Fitting a nanobody to a helix and strand of a DUF3037 protein

The site on this DUF3037 domain-containing protein from Spirosoma posed a problem of mixed chemistry. A helix carrying acidic, polar and aliphatic side chains lay beside a strand bearing tyrosines and further charges. A binder had to cover the hydrophobic groups while finding partners for the polar ones. All structures and binding outcomes here were computed, and none was measured.

Target: MSSNYAGIQHILDDLDKNSFISQYDVLKYEHTTVKFQLRLQIKFIDQSVLFTNEYIGSTIRKYAFHWQQFDNQSIIRWDNAPHFPKLSSFPHHKHDYRQALEIVTDSVDISLVEVLTYIHNQLTNL

Starting nanobody: QVQLVESGGGLVQPGRSLRLSCAASGYTISDSNVAWYRQAPGKQRELVASITSRGVTLYADSVKGRFTISRDNGKNTVYLQMNSLKPEDTAVYYCNVYPDNYWGQGTQVTVSS

Predicted structure:
């Protein structure tokens, strides 16, 4: 969904209609013939915040999705920075901060929609 | 019967301002995302600014800080205030509503010394 960047209006419409999002801001938007960049700050109804940064060039997609509590304590971060070459999903990975120690695990090449779906499910389960 | 009518375009010198209006008839814009796009000769149409029904705004990086989109639902109208205009802003400006995908006819903006 978010990889089709001619569809920014679709993304905004989805965010507006998401009942678990209380507020969001577009921090950066750039779309040329050779690149797309979108940065969002999304606040949920439990006051947690997701910071997003997506970049799509001609041959590469880079992303970071950072979910944190209202007091800035991290919950989960999904990104594909190439720091964990031993993971089978390299370069894609997930940082889970909900335990006493940070746990880094395999992750898919995840989209904004998939991250929002995950957060939605977390919020409806608790 | 749905019409979006853009107005306020013209020829201006660099550094000046223009205010574009998009007035809707036969369609109520208050529940829609409304956007301004522009198209310069030989270029693809590009999103300039958008305002959602909830009032969330988006600006293309090239216009951020210079252009302001706003809506007046009581007048069924959306505005684009364009300050500090540059020759690069020369284009036909189009109003669009989403998701129903209506377009206006466009208004020419020319920034030239």
């Amino acid at each position: 969904m978010s990889s089709n960047y001619a569809g920014i209006q679709h993304i905004l419409d989805d965010l507006d209609k998401n009942s678990f999002i209380s507020q969001y801001d577009v921090l950066k938007y750039e779309h040329t013939t050779v690149k797309f960049q979108l940065r969002l700050q999304i606040k949920f109804i439990d006051q947690s915040v997701l910071f997003t940064n997506e970049y799509i060039g001609s041959t590469i997609r880079k992303y970071a999705f950072h979910w944190q509590q209202f007091d800035n304590q991290s919950i989960i971060r999904w990104d594909n920075a190439p720091h964990f070459p031993k993971l089978s999903s390299f370069p894609h990975h997930k940082h889970d901060y909900r335990q006493a120690l940070e746990i880094v695990t395999d992750s898919v090449d995840i989209s904004l929609v998939e991250v929002l779906t995950y957060i939605h499910n977390q919020l409806t389960n608790l | 019967q749905v019409q979006l009518v853009e107005s306020g375009g013209g020829l201006v010198q660099p550094g000046r301002s223009l205010r574009l209006s998009c007035a809707a008839s036969g369609y109520t814009i208050s529940d829609s995302n409304v956007a301004w796009y522009r198209q310069a000769p030989g270029k693809q149409r590009e999103l300039v600014a958008s305002i959602t029904s909830r009032g969330v705004t988006l600006y293309a990086d090239s216009v951020k800080g210079r252009f302001t989109i706003s809506r007046d639902n009581g007048k069924n109208t959306v505005y684009l205030q364009m300050n500090s205009l540059k020759p690069e802003d020369t284009a036909v400006y189009y109003c669009n509503v989403y998701p129903d995908n209506y377009w206006g006819q466009g208004t020419q903006v020319t920034v030239s010394s």

Numbering runs sequentially along each chain and follows no antibody convention. Substitutions always refer to the binder, and target residues are marked as such.

At the start, the binder's CDR2 spanned both elements. S50 hydrogen-bonded to target Q9, and T52 and R54 to target D16, while V56 and L58 covered hydrophobic side chains. Y98 in CDR3 lay against the helix, and framework residues L47, D61 and K64 met the strand. Each variant was made from, and compared with, the best design so far, called the baseline.

1. A35G+Y59V+Y98F was predicted to bind better and became the baseline. In CDR3, F98 kept the tyrosine's packing against target Q9, H10 and D13 but gave up its hydrogen bond to H10. Position 35 in CDR1 still only grazed target Q9, as position 59 in CDR2 did target Y29. Framework A60 newly packed against Y29. This variant alone could not apportion the gain among its substitutions.

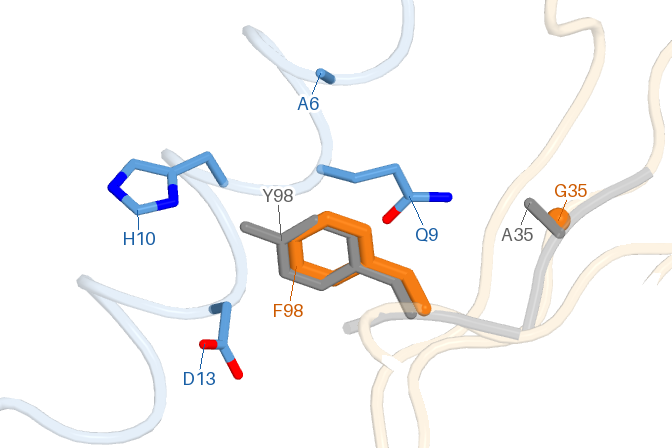
Y98F and A35G beside target A6, Q9, H10 and D13, with old side chains in gray, new ones in orange and target residues in blue. Dashes in these pictures mark polar contacts in a single prediction; a bond that most other predictions lack is treated as absent in the text.

2. S53Y+R54F+L58I, all in CDR2, was predicted to bind far worse, with no reliable pose. R54 had packed against target D16 and hydrogen-bonded to its backbone, a bond that a phenylalanine side chain cannot make. L58 had nestled among target I8, L12, V26 and Y29, where isoleucine's earlier branch point might fit differently. Either change, or the added ring at 53, could have contributed.

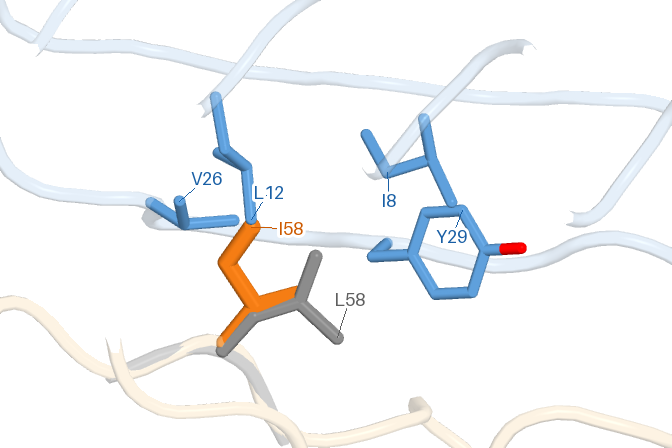
L58I placed on the baseline pose, among target I8, L12, V26 and Y29.

3. Restoring the tyrosine with V59Y gave worse predicted binding, so valine stayed. Neither side chain made much contact with target Y29, but neighbouring A60 lost its packing there. This isolated a benefit of V59, perhaps an indirect one through the seating of the adjacent backbone.

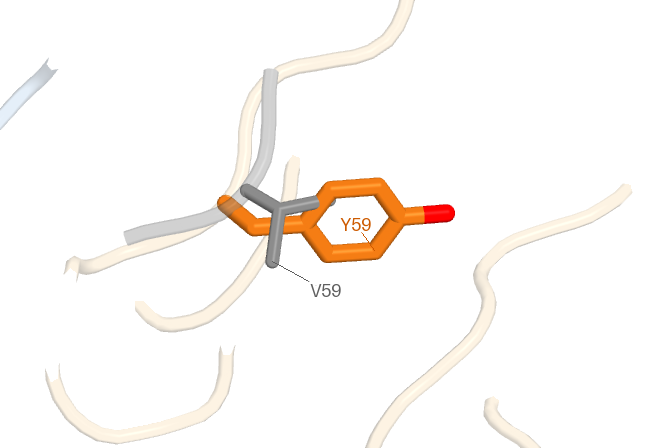
V59Y, with no target residue near enough to be drawn.

4. T52S+S53D+T57I was predicted to bind far worse and could not be placed with confidence. T52 had packed against target L12 and D16 and hydrogen-bonded to D16. Serine kept the hydroxyl but lacked the methyl group, while D53 would have brought a negative charge near that same aspartate. T57 had only brushed target V26. Lost packing and charge repulsion were both plausible causes.

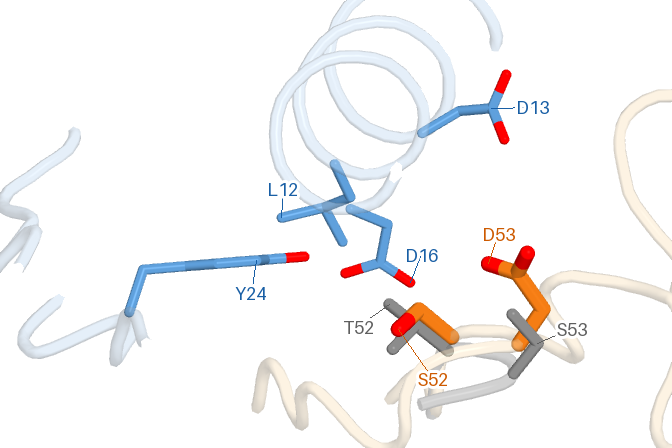
T52S and S53D placed on the baseline pose, near target L12, D13, D16 and Y24.

5. Predicted binding was also far worse for G35L+T52H+F98K, which yielded no dependable pose. Histidine put a bulky ring where the compact T52 had met target L12 and D16. Lysine replaced the flat face of F98 with a flexible, charged chain, and leucine added volume near target Q9. Their individual effects could not be separated.

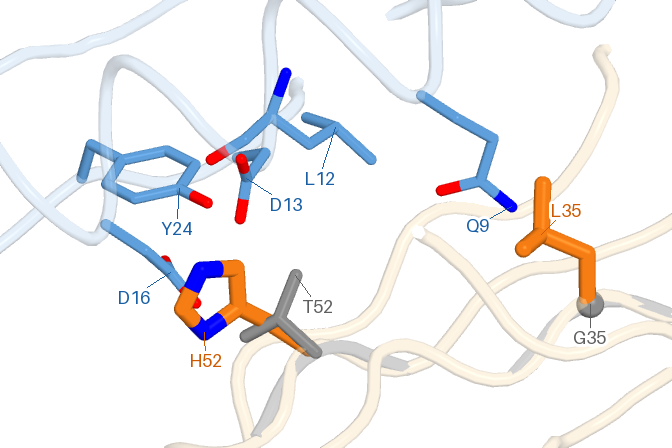
T52H and G35L placed on the baseline pose, near target Q9, L12, D13, D16 and Y24.

6. G35R+S53D+F98M was predicted to bind far worse, and its pose was uncertain. Arginine introduced a long, charged side chain where glycine had none, and aspartate again approached target D16. Methionine preserved the hydrophobic character of position 98, though perhaps not the ring's fit against target Q9, H10 and D13.

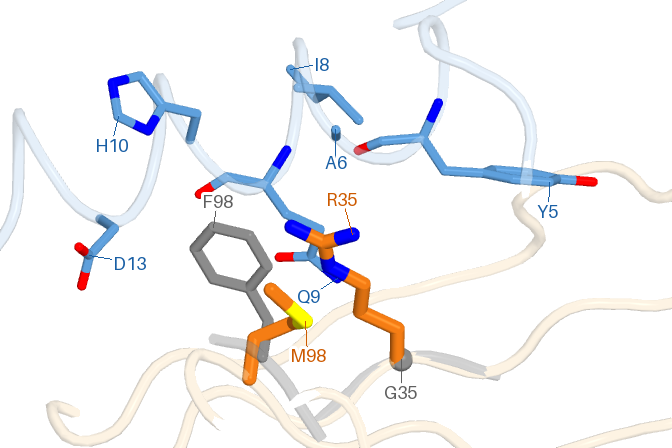
F98M and G35R placed on the baseline pose, near target Y5, A6, I8, Q9, H10 and D13.

7. For G35H+S53K+F98L, the prediction was far worse binding with no credible pose. Lysine at 53 might have complemented target D16, but it came with a ring added near target Q9 and the ring at 98 removed. The result therefore said little about positive charge at 53 by itself.

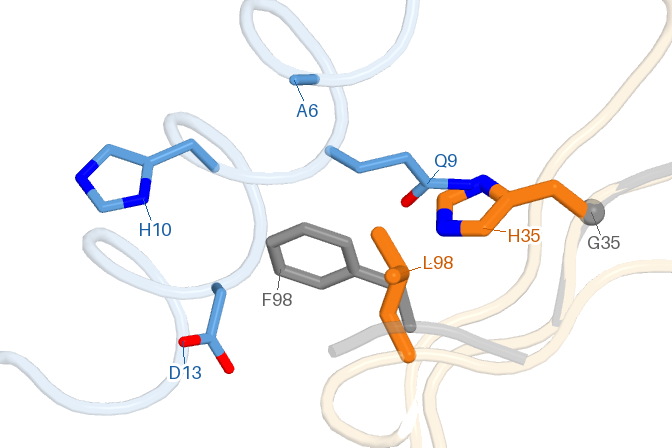
F98L and G35H placed on the baseline pose, near target A6, Q9, H10 and D13.

8. G35S+T57M+F98Y was predicted to bind about as well as the baseline, which was retained. The small S35 hydrogen-bonded to target Q9, and Y98 recovered the bond to target H10 while keeping the ring's packing. M57 remained marginal to target V26, and A60 lost its contact with target Y29. Extra hydrogen bonds brought no net gain, possibly because polar groups must shed water to form them.

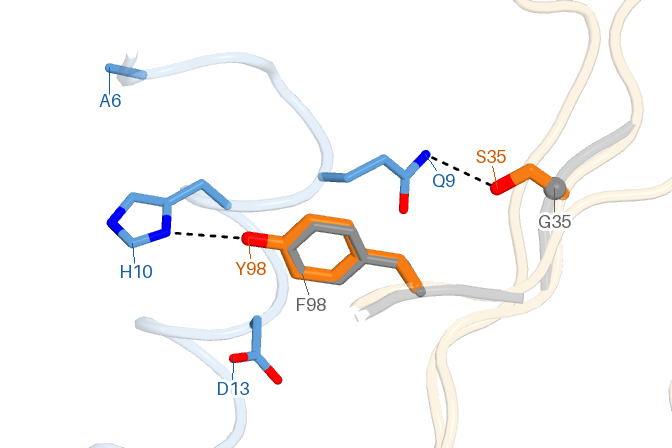
F98Y and G35S beside target A6, Q9, H10 and D13.

9. With G35F+S50H+L58F, predicted binding was far worse and no trustworthy pose emerged. Every substitution introduced a ring. Histidine replaced the small hydroxyl that had bonded to target Q9, F35 added bulk near the same glutamine, and F58 had to fit the hydrophobic patch that leucine had occupied. Crowding was a reasonable inference, though its source was unresolved.

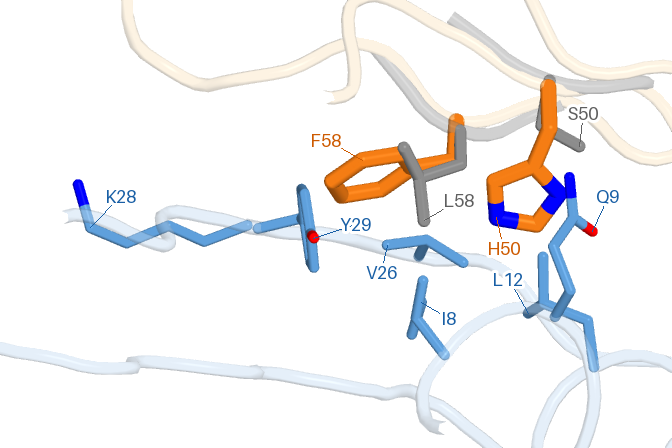
L58F and S50H placed on the baseline pose, near target I8, Q9, L12, V26, K28 and Y29.

10. R54Y alone was predicted to bind far worse, leaving no reliable pose. Arginine had lain against target D16 and bonded to its backbone near the end of the helix. Tyrosine can donate a hydrogen bond too, so the loss suggested that arginine's charge or flexible reach mattered.

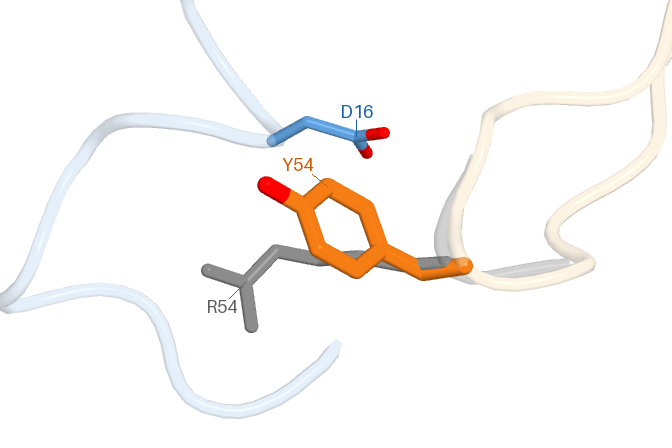
R54Y placed on the baseline pose, beside target D16.

11. S53R was predicted to bind better and was carried forward as the new baseline. Serine had scarcely reached target D16, whereas R53 hydrogen-bonded to it through the binder's backbone. No salt bridge appeared. The arginine may have helped by settling the loop, or by adding positive charge near the acidic face of the helix.

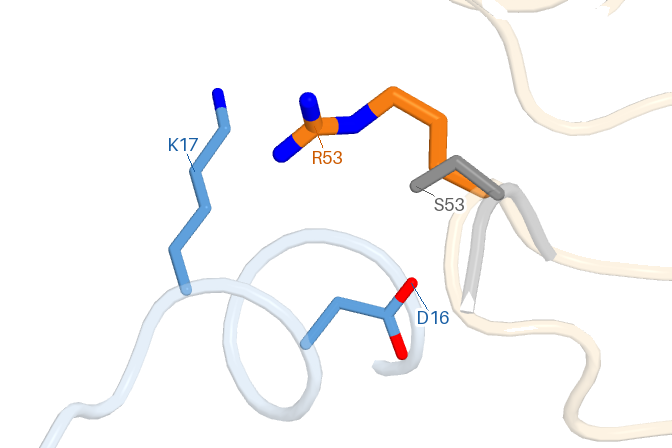
S53R beside target D16 and K17.

12. Predicted binding became far worse with F98P. Proline still packed against target Q9 but no longer against H10 or D13. Its small ring, tied to the backbone, evidently could not cover as much of the helix as phenylalanine, and it may also have distorted CDR3.

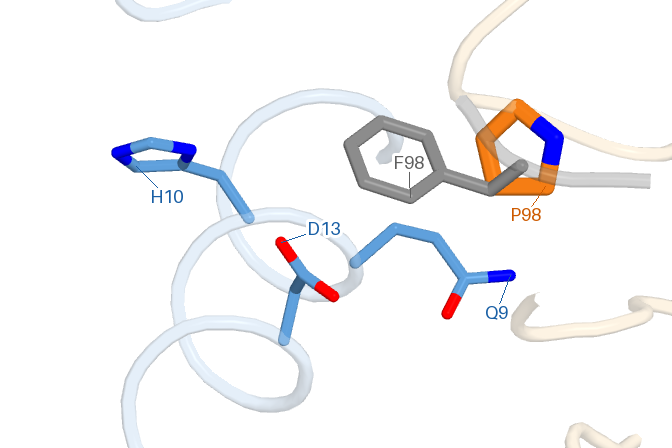
F98P beside target Q9, H10 and D13.

13. R53Y+V56F+F98T was predicted to bind far worse, without a convincing pose. It removed the helpful arginine near target D16, enlarged the valine that had rested on target Y24, and shortened the side chain at 98. Any of these could have unsettled the interface, so the tolerance of position 56 remained unknown.

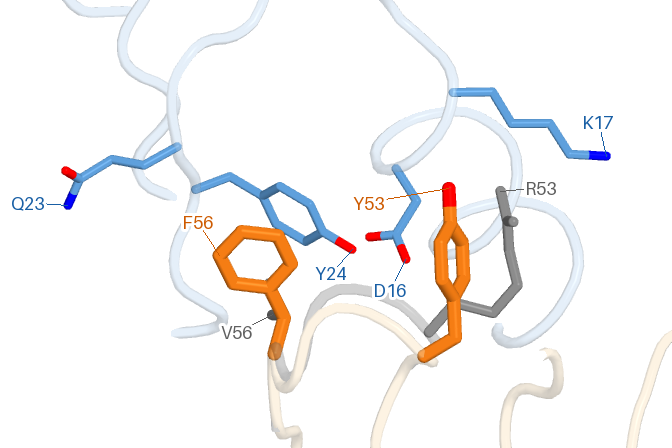
R53Y and V56F placed on the baseline pose, near target D16, K17, Q23 and Y24.

14. The single substitution L58E gave far worse predicted binding and no dependable pose. Leucine had joined helix and strand by packing against target I8, L12, V26 and Y29. Glutamate would have put a carboxylate into this hydrophobic patch, probably at a heavy cost in lost hydration.

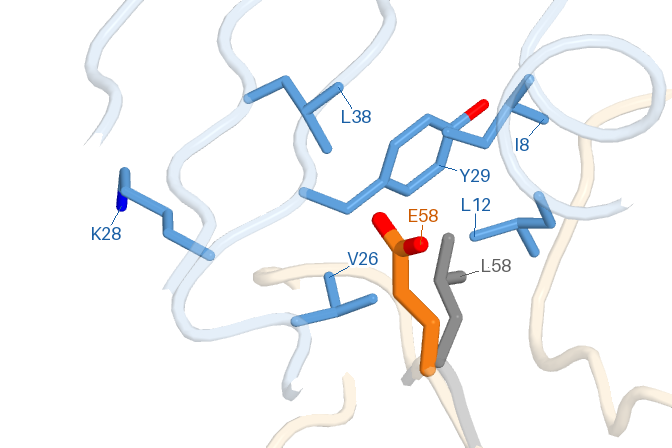
L58E placed on the baseline pose, near target I8, L12, V26, K28, Y29 and L38.

15. N33D, in CDR1, was predicted to bind far worse, and the nanobody adopted a different pose. N33 had sat at the edge of contact with target Q9, L12, D13 and D16. D33 instead packed against and hydrogen-bonded to target H83, close to the like charge of target D79. Since the side chain hardly changed in size, repulsion from D13 and D16 was a likely reason for the move.

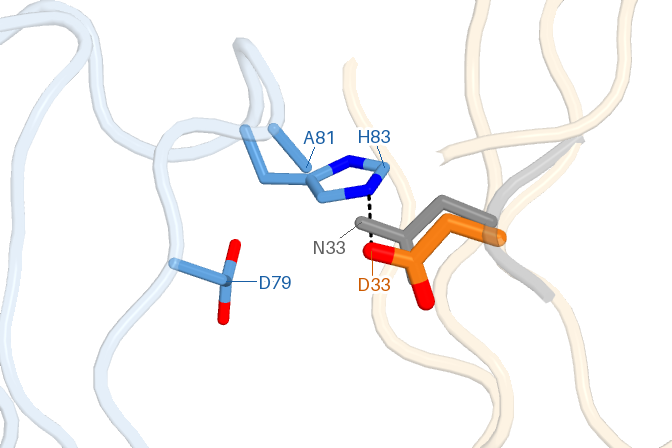
N33D near target D79, A81 and H83, with the baseline binder superposed on the variant's pose.

16. G35L+T57K+L58V was predicted to bind worse and was not kept. V58 held on to target V26 and Y29 but lost I8 and L12, while K57 stayed peripheral. L35 packed against target Q9, N33 bonded to Q9, and F98 reached target A6. Meanwhile, T52 lost its packing on target D16, and R53 and R54 lost their backbone bonds to it. The binder seemed to have shifted along the helix, so a larger residue at 35 could be accommodated, though this combination was unfavourable.

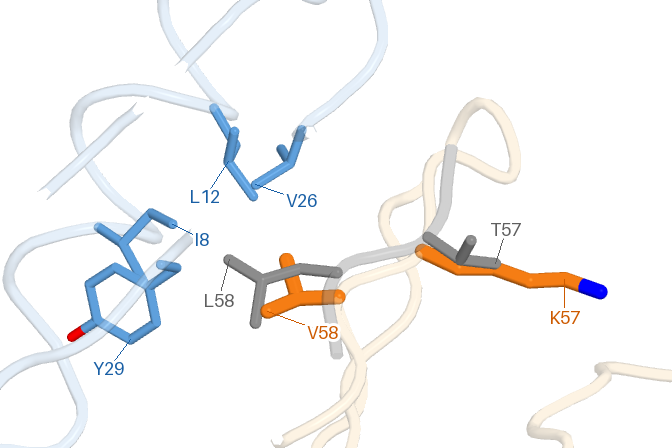
L58V and T57K near target I8, L12, V26 and Y29.

The best design was variant 11, carrying A35G+S53R+Y59V+Y98F. It was predicted to bind far better than the starting nanobody, with a confidently modelled interface.

Final nanobody: QVQLVESGGGLVQPGRSLRLSCAASGYTISDSNVGWYRQAPGKQRELVASITRRGVTLVADSVKGRFTISRDNGKNTVYLQMNSLKPEDTAVYYCNVFPDNYWGQGTQVTVSS

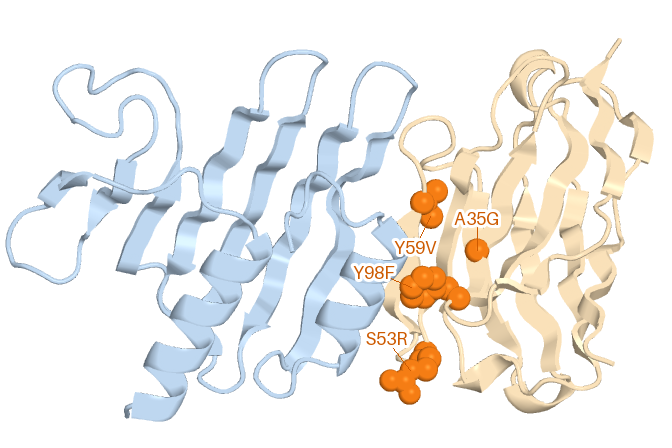
The final complex, with the target in pale blue, the binder in pale orange and side chains differing from the start as orange spheres.

The predictions favoured a binder that gripped helix and strand together. Leucine at 58 suited the hydrophobic patch of target I8, L12, V26 and Y29, and an aromatic ring at 98 suited target Q9, H10 and D13, with or without a hydroxyl. Around target D16, they favoured arginines at 53 and 54. T52, S50 and V56 also supplied contacts, although none was tested alone. On the strand, valine was preferred to tyrosine at 59, while L47 and A60 covered target Y29, D61 formed a salt bridge with target K28, and K64 bonded to the backbone of target L27.

The clearest things to avoid were negative charge at 33 or 58, tyrosine at 54 and proline at 98. Glycine or serine was the safer choice at 35, although bulky residues there were only ever tried alongside other substitutions.